# Mutational analysis of a nanobody designed against bacterial phosphomannomutase

Target, bacterial phosphomannomutase: MKQLIAFDLDGTLAESKQPLADDMGEALAALLDVADVAVISGGDWPQFDKQVASRLPERADRSRLWLMPTTGTKLYRFANVWTQIYAELFDDGQKKAIFAAFDDALKATGFVPAQTWGERIEDRGSQITFSALGQEAPLEAKSKWDPDFAKRKIIQADLRKRLPGLSINMGGATSIDITREGVDKAYALKKLRDASEIALDKMMFIGDAIFPGGNDYPAKQLGLDTVRVRDPQETLSVIATIIACQK

Starting nanobody, numbered sequentially along the chain: EVQLVESGGGLVQPGGSLRLSCAASGRISNFKYMAWYRQAPGKGRELVAGILRNGSTYYADSVKGRFTISRDNAKNTLYLQMNSLRPEDTAVYYCAAARRSRRRRLRRSSWTDLYWGQGTLVTVSS

Predicted starting complex, target first:
């Protein structure tokens, strides 16, 4: 019998970045009567609060809920109020090393821009984003700087040498994102196992991207029982089935 | 019921150190989670450091590298060693703990609500 049901958020429990619909809130409240529930998503706590925590009906047993923003690098539990249990962010030394690596990589590759607009480094906690022209750069300047990704591919290769063990990805028109290597749904589920002391074979995972290359696929690769859903409406049917089978 | 009593707070200059202690009325080996939280005037309560039963530790970004959480099961005490203190560390520090739930109507929940101590004041000022 499954003791914990874990869900992706966007595309599974709610439309992307939208709050839970009322019927999903009611379904989760009913599910919390018979199981622990986890929600795991790449978004940070303000998104989780807006979409999930503030949308649950008053009767929901929040003491059985595990909210895991930033793909499990954070964990929130309810204790009279929503309480951060842990956050595994980059520390000050790691941040300084990442900032220095960006500066050194730009100098080494020669792609130091003549002009920048606003802050170039954004600290999102578990992700650090570098915007080569700055976050306030005009759209025309951004679109012209690296349209074929050639500059960022060279910068990325240099950064990989300086920052072993970190994930370095290109984003947007001028951006490079730094995260810890290996942070995915499998990482989150292992953190959940350790914190809850519920074994992985007593969990199941429900998500819309459970296919090779999808961001929910690591849950299947980790060996959990999984259910792929197309949208929140299908998730409602899965929840109703789980509740019926727990009786 | 679990009782948690903090001690070790006080006034210290920037750059100084303090060690906070939290004595528990029950065996801390039974706690799934113990932590230190703090609340500065006019702000919400925030996580400082946490420790799971398996020994895994976690820290707020603002204190990582400066603070160390530990527990001593034999002395039944949770500690927070605070080094390189800064004025922004000024707050009331609270010990918190969670045990496994024993309530039959809440079976399947792996944790109780957090139990809280009364707090100990740390003031960092020149």
């Amino acid at each position: 019998m499954k003791q914990l049901i874990a869900f992706d958020l966007d595309g599974t429990l709610a439309e992307s970045k939208q709050p839970l619909a009322d019927d999903m809130g009611e379904a989760l409240a009913a599910l919390l009567d018979v199981a622990d529930v986890a929600v795991i998503s790449g978004g940070d706590w303000p998104q989780f609060d807006k979409q999930v925590a503030s949308r649950l009906p008053e009767r929901a047993d929040r003491s059985r809920l595990w909210l895991m923003p930033t793909t499990g690098t954070k964990l929130y539990r309810f204790a009279n109020v929503w309480t951060q249990i842990y956050a595994e962010l980059f520390d000050d030394g790691q941040k300084k090393a990442i900032f220095a690596a960006f500066d050194d990589a730009l100098k080494a590759t020669g792609f130091v821009p003549a002009q920048t607009w606003g802050e170039r480094i954004e600290d999102r906690g578990s992700q650090i984003t570098f915007s080569a022209l700055g976050q306030e750069a005009p759209l025309e300047a951004k679109s012209k700087w690296d349209p074929d990704f050639a500059k960022r591919k060279i910068i990325q290769a240099d950064l990989r040498k300086r920052l072993p063990g970190l994930s370095i990805n290109m984003g947007g028109a001028t951006s490079i994102d730094i995260t810890r290597e290996g942070v995915d749904k499998a990482y989150a589920l292992k953190k959940l196992r350790d914190a809850s002391e519920i074994a992985l074979d007593k969990m199941m995972f429900i998500g819309d991207a459970i296919f090779p290359g999808g961001n929910d696929y690591p849950a299947k690769q980790l060996g959990l029982d999984t259910v792929r859903v197309r949208d929140p409406q299908e998730t409602l049917s899965v929840i109703a089935t789980i509740i019926a089978c727990q009786k | 019921e679990v009782q948690l009593v903090e001690s070790g707070g006080g006034l210290v200059q920037p750059g100084g150190s303090l060690r906070l202690s939290c004595a528990a009325s029950g065996r801390i080996s039974n706690f799934k989670y113990m932590a230190w939280y703090r609340q500065a005037p006019g702000k919400g309560r925030e996580l400082v450091a946490g420790i799971l039963r398996n020994g895994s530790t976690y820290y707020a970004d603002s204190v990582k590298g400066r603070f160390t959480i530990s527990r001593d099961n034999a002395k039944n005490t949770l500690y927070l060693q605070m080094n390189s203190l800064r004025p922004e560390d000024t707050a009331v520090y609270y010990c918190a703990a969670a045990r496994r739930s024993r309530r039959r109507r809440l079976r399947r929940s792996s944790w109780t609500d957090l139990y809280w101590g009364q707090g100990t004041l740390v003031t960092v000022s020149s």

Every structure and effect on binding described here was predicted by computation rather than measured.

## S110N+W111Y

The variant S110N+W111Y greatly underperformed the starting design in silico. In the binder's CDR3, Trp111 had rested against target Trp66, Arg77, Ile85 and Ala195 and hydrogen-bonded to the Ala195 backbone, whereas Ser110 had only grazed target Asp36. The variant could not be placed reliably. Tyrosine may be unable to reproduce the indole's broad contact, although the two mutations were not separated.

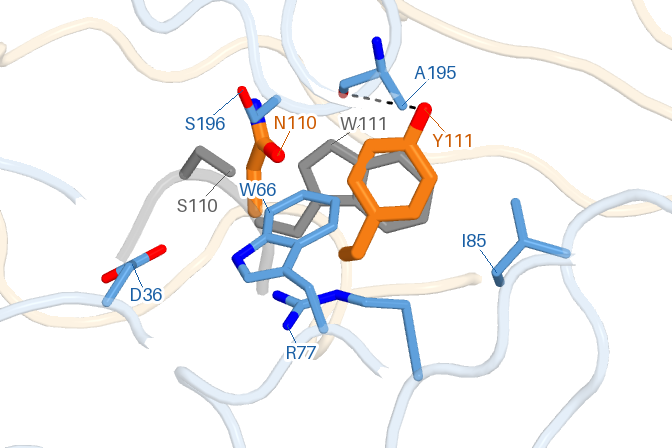
S110N+W111Y near target Asp36, Trp66, Arg77, Ile85 and Ala195, with old side chains gray, new ones orange and target residues blue. In every panel, a dashed line is a polar contact in that particular model; the discussion ignores those that don't recur across predictions.

## L52V+Y59D

By the model, L52V+Y59D was far less likely to bind than the starting design. In CDR2, Leu52 had lain against the target's helical Asp194 and Ala195, and Tyr59 had brushed target Ala87. No dependable complex emerged. Either shortening the leucine or replacing an aromatic ring with a carboxylate could have been responsible.

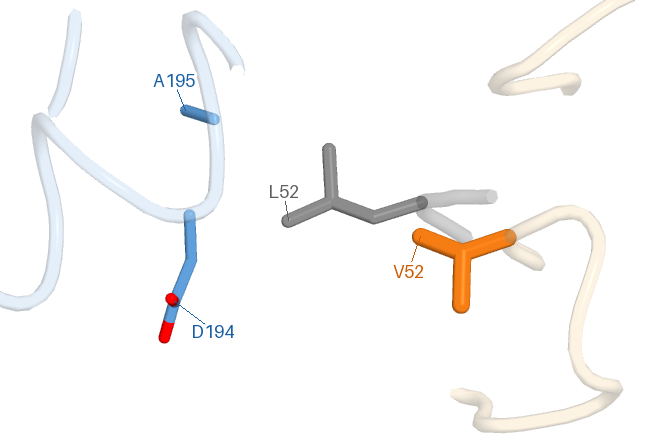
L52V beside target Asp194 and Ala195.

## Y58V

Y58V alone underperformed the starting design by a wide margin in silico. Tyr58 of CDR2 had contacted target Tyr86, Glu88 and Lys191, with a hydrogen bond to the lysine. With valine, the binding mode became uncertain, suggesting that a short, branched side chain could not replace the ring lying against the target strand at Tyr86.

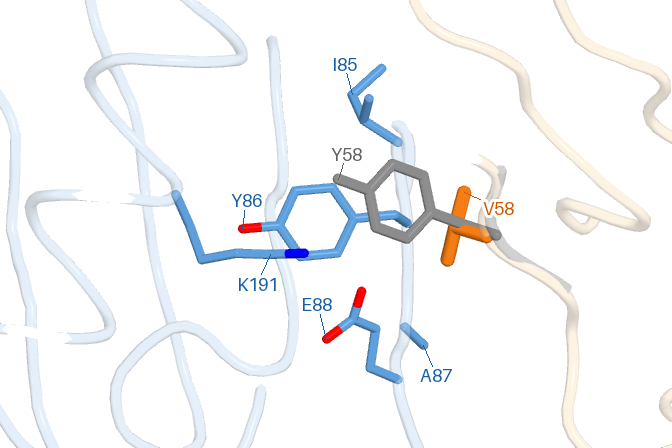
Y58V, laid onto the earlier design's pose, near target Tyr86, Glu88 and Lys191.

## T112G

T112G outperformed the starting design in silico and became the running best. Neither threonine nor glycine at this CDR3 position kept a contact with the target, but binder Ser110 gained a hydrogen bond to target Asp36. Removing a branched side chain next to binder Trp111 may have let the loop settle more favorably.

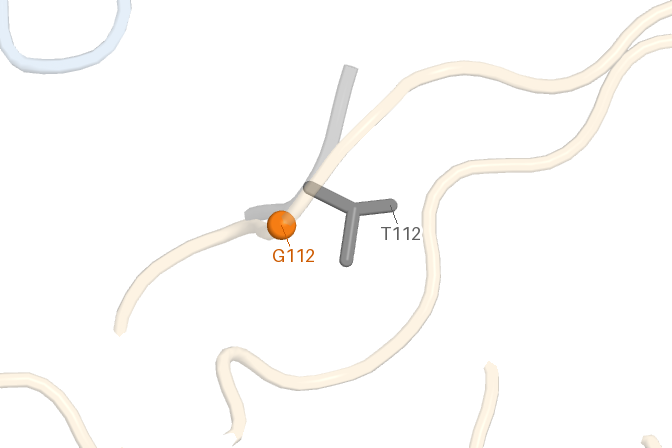
T112G, with no target residue close enough to be drawn.

## R103D+W111F

Adding R103D+W111F made the nanobody much less likely to bind than the running best, by the model, and left its placement unresolved. In CDR3, Arg103 had formed a salt bridge with target Asp61, which an aspartate would tend to repel. Phenylalanine is smaller than Trp111 and lacks a donor for the hydrogen bond to target Ala195. Both mutations were plausible causes.

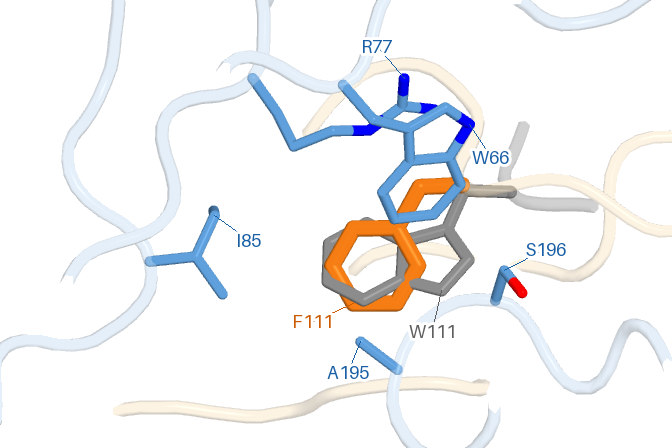
W111F among target Trp66, Arg77, Ile85 and Ala195.

## R107Q+W111S

In silico, R107Q+W111S severely underperformed the running best. Arg107 of CDR3 had touched target Arg64, so glutamine might have eased a repulsion between like charges. Serine, however, could cover little of the surface that Trp111 had occupied around target Trp66 and Ile85. No reliable arrangement was found, and loss of the indole was the likelier, though unisolated, cause.

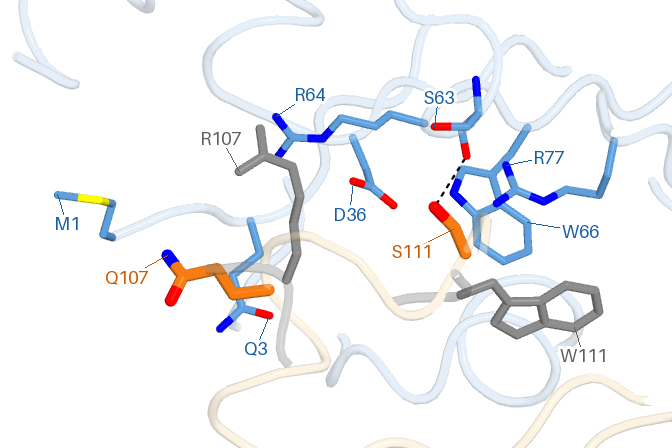
R107Q+W111S near target Arg64, Trp66 and Arg77.

## R105I+S109T

The model made R105I+S109T far less likely to bind than the running best. CDR3 position 105 had no lasting target contact as either arginine or isoleucine. Binder Ser109 had met target Glu197 and Ile198, whereas Thr109 retained only Ile198. The added methyl group may have fitted poorly, but this small contact change did not account for so large an effect.

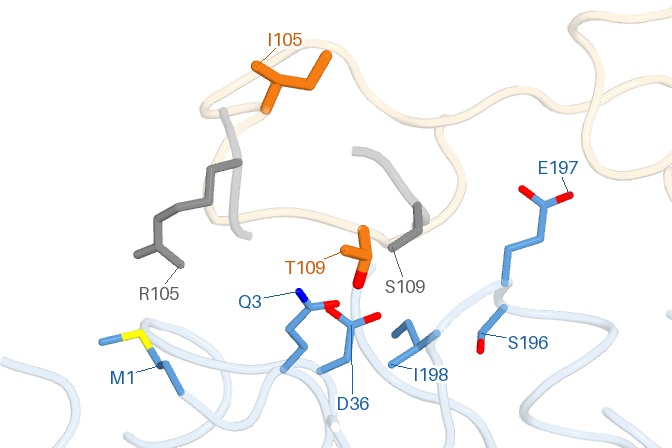
R105I+S109T with target Ser196, Glu197 and Ile198.

## R103Y

The single mutation R103Y heavily underperformed the running best in silico. The salt bridge from binder Arg103 to target Asp61 disappeared, and tyrosine established no stable contact in its place. This suggested that a positive charge here helped to hold CDR3 against the target.

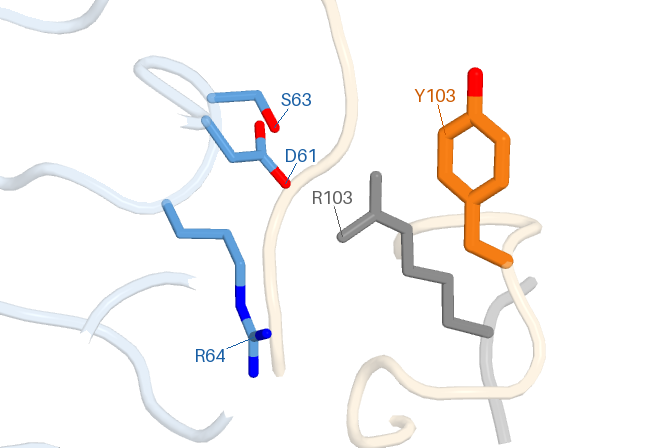
R103Y near target Asp61, Ser63 and Arg64.

## K32N+R105W

K32N+R105W was less likely to bind than the running best, by the model. In CDR1, Lys32 had formed a salt bridge with target Glu197, which the shorter, neutral asparagine scarcely reached. In CDR3, Trp105 skimmed target Asp33, where arginine had made no persistent contact. The lost charge pair offered the simplest explanation, although the tryptophan may have contributed.

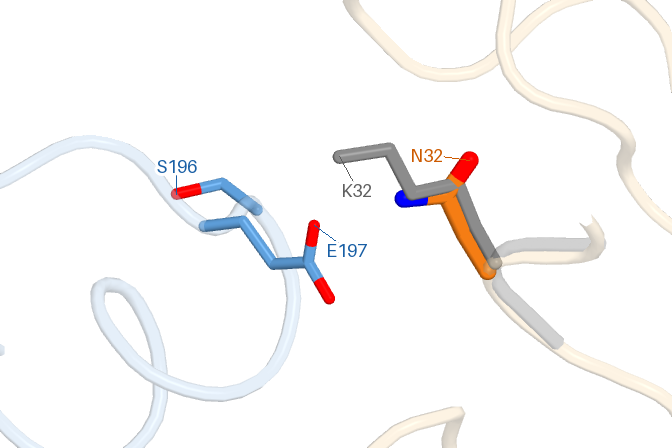
K32N beside target Ser196 and Glu197.

## T57K+L106R

With T57K+L106R, the nanobody outperformed the running best in silico, and both mutations were carried forward alongside T112G. CDR2 position 57 had no sustained target contact before or after. In CDR3, Leu106 had lightly touched target Arg64, while Arg106 held no regular partner. The pair added positive charge, but the contacts did not explain the gain.

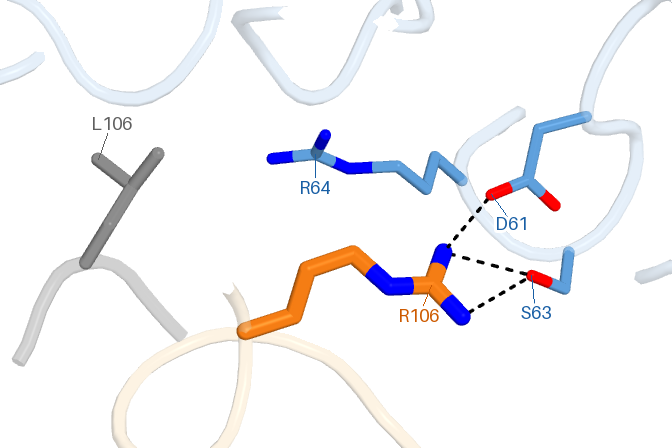
L106R, with the old binder laid onto the new pose, near target Asp61, Ser63 and Arg64.

## R53N+S109M

R53N+S109M sharply underperformed the new running best in silico. Arg53 of CDR2 had supplied a salt bridge to target Glu197, and Ser109 of CDR3 had sat against target Ile198. The variant had no well-defined position on the target. Loss of the charge, crowding by the longer methionine, or both could have disturbed the fit at this target loop.

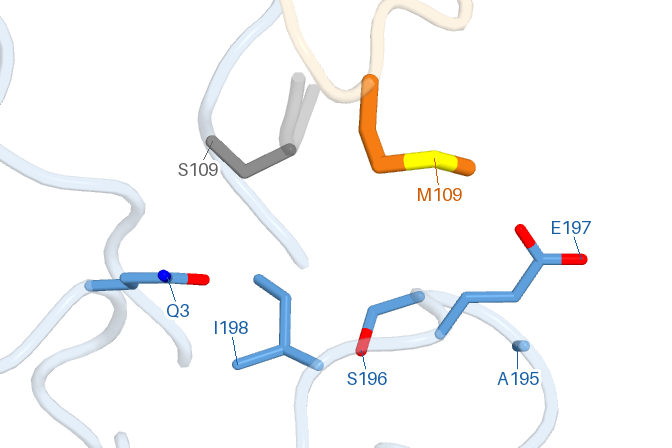
S109M near target Ser196, Glu197 and Ile198.

## S56I+L114W

By the model, S56I+L114W was more likely to bind than the running best, and both mutations were retained. In CDR2, Ile56 lay against target Asp194, where serine had made no consistent contact. In CDR3, Trp114 kept the leucine's contact with target Ala79, reached Ile85 and hydrogen-bonded to the Phe78 backbone. Both larger side chains plausibly buried more surface, so neither could be credited alone.

Elsewhere, binder Asn54 gained a hydrogen bond to the backbone of target Asp194, and binder Trp116 met target Thr83. Binder Tyr58 gained target Ile85 while losing Glu88 and Lys191, hydrogen bond included, which suggested that those polar partners were dispensable.

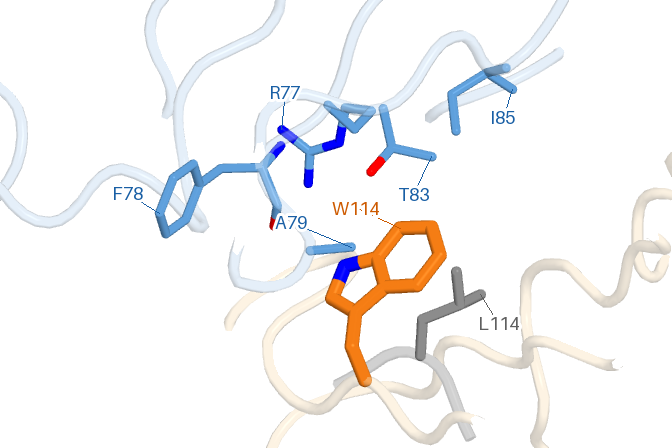
L114W among target Phe78, Ala79, Thr83 and Ile85.

## Y58E+W111V

The combination Y58E+W111V left the nanobody far less likely to bind than the running best, by the model. Binder Tyr58 had covered target Ile85 and Tyr86, and binder Trp111 had covered target Trp66, Arg77 and Ile85. No credible placement remained. A carboxylate and a small aliphatic group were presumably poor substitutes for rings on these strands, consistent with the earlier variants at both positions.

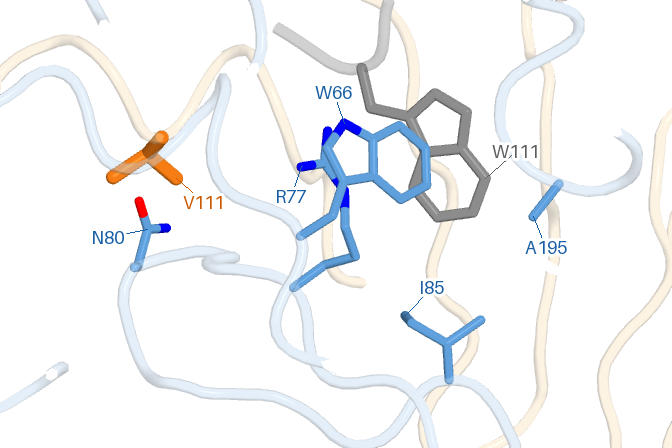
W111V, laid onto the earlier design's pose, near target Trp66, Arg77 and Ile85.

## G112S

G112S performed about as well as the running best in silico, and glycine was kept. Both residues made only marginal contact with target Ser63. The tolerance of serine suggested that the earlier gain at this CDR3 position came from removing threonine's bulk or branching rather than from flexibility unique to glycine.

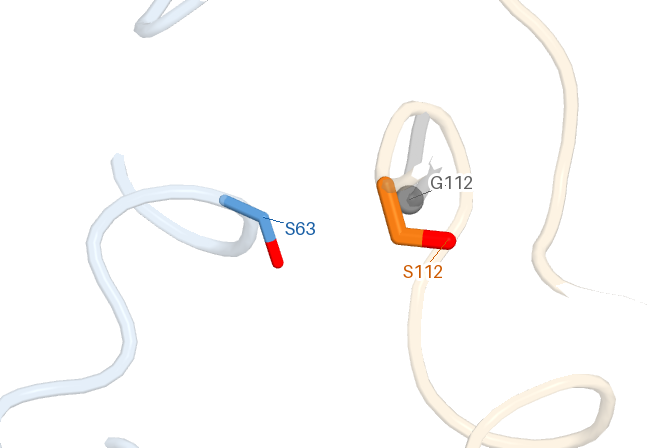
G112S beside target Ser63.

## N54R+W114L

In silico, N54R+W114L underperformed the running best by a large margin. CDR2 position 54 traded its hydrogen bond to the backbone of target Asp194 for a salt bridge with Glu197. Binder Leu114 touched target Ala79 and Thr83 but lacked the tryptophan's Ile85 contact and Phe78 hydrogen bond. Binder Arg107 also gained a contact with target Gln3. The new interactions apparently did not compensate for the lost backbone hydrogen bonds and indole surface, though each mutation's share remained unknown.

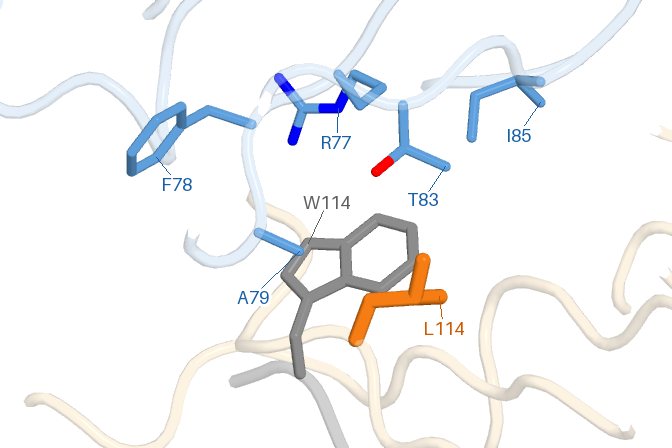
W114L among target Phe78, Ala79, Thr83 and Ile85.

## R105N

By the model, R105N was about as likely to bind as the running best, and it was not adopted. Neither side chain engaged the target steadily, although binder Ser109 gained a contact with target Arg64. Arginine therefore seemed unnecessary at this CDR3 position, pointing tentatively to S109T and K32N in the earlier paired variants.

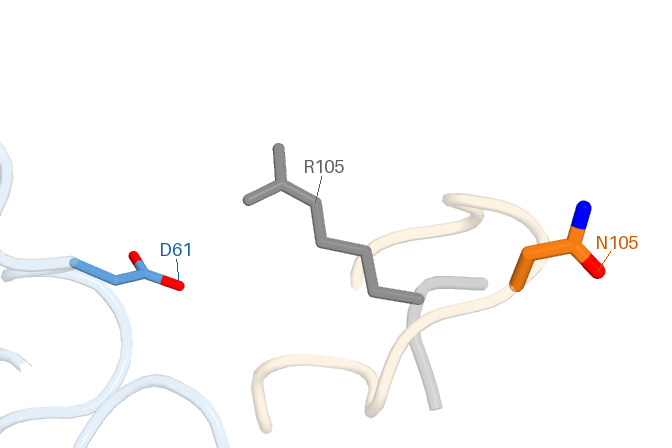
R105N with target Asp61.

## L52V+R105Y

L52V+R105Y roughly matched the running best in silico and was not carried forward. Binder Val52 contacted target Glu197 where leucine had contacted Ala195, and binder Asn54 also met Glu197. Binder Tyr105 grazed target Asp33, whereas arginine had lacked a stable partner. Tolerance of valine here made Y59D the likelier cause of the L52V+Y59D result, although the backgrounds differed.

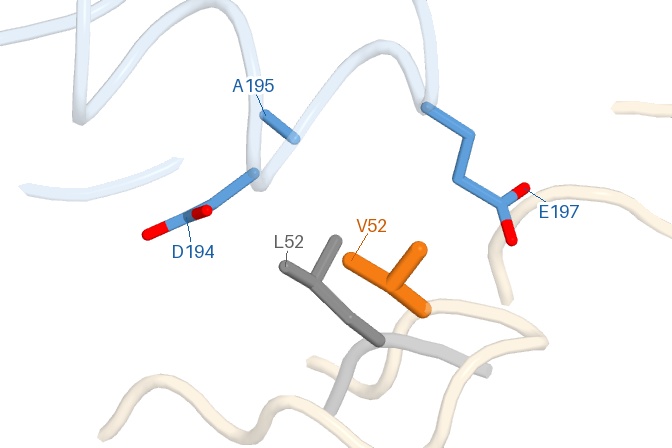
L52V near target Asp194, Ala195 and Glu197.

## The overall best design and the target's preferences

The overall best design carried S56I+T57K+L106R+T112G+L114W. It greatly outperformed the starting design in silico, and its interface was predicted with confidence.

Final sequence: EVQLVESGGGLVQPGGSLRLSCAASGRISNFKYMAWYRQAPGKGRELVAGILRNGIKYYADSVKGRFTISRDNAKNTLYLQMNSLRPEDTAVYYCAAARRSRRRRRRRSSWGDWYWGQGTLVTVSS

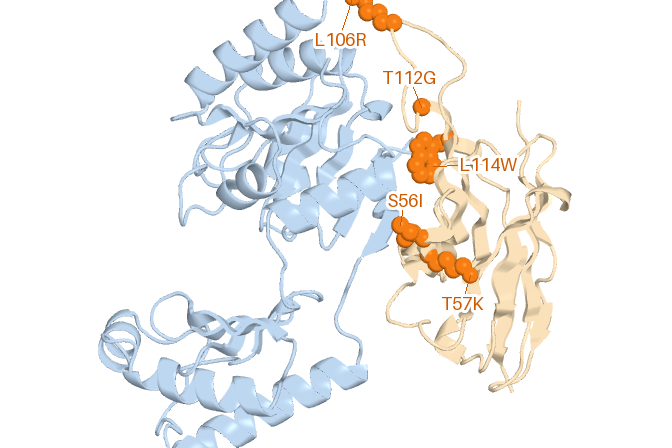
The whole final complex, with the target pale blue, the binder pale orange and side chains that differ from the start as orange spheres.

The predictions favored large aromatic side chains over the target strands bearing Trp66, Arg77, Ile85 and Tyr86. Binder Tyr58 and Trp111 appeared central, since every variant replacing either fared far worse, although only Tyr58 was mutated alone. Binder Trp114, introduced with Ile56, extended this surface to target Phe78. Binder Tyr33, Tyr37, Leu47 and Trp116 lined the target strand from Thr83 to Tyr86 but were never varied.

Around this core, the predictions favored positive side chains facing target acids: binder Lys32 and Arg53 at Glu197, and binder Arg103, which paired with target Asp61 in earlier complexes. At the target helix, binder Asn54 supplied a hydrogen bond to the Asp194 backbone, flanked by aliphatic residues at binder positions 52 and 56. Within CDR3, glycine or serine suited position 112, serine was the safest choice at 109, and position 105 tolerated asparagine or tyrosine.

By the model, the changes to avoid were shrinking the core aromatics and removing those positive charges. With less certainty, because each came paired with another mutation, the predictions also disfavored enlarging binder Ser109, replacing Asn54 with arginine and placing an acid at position 59.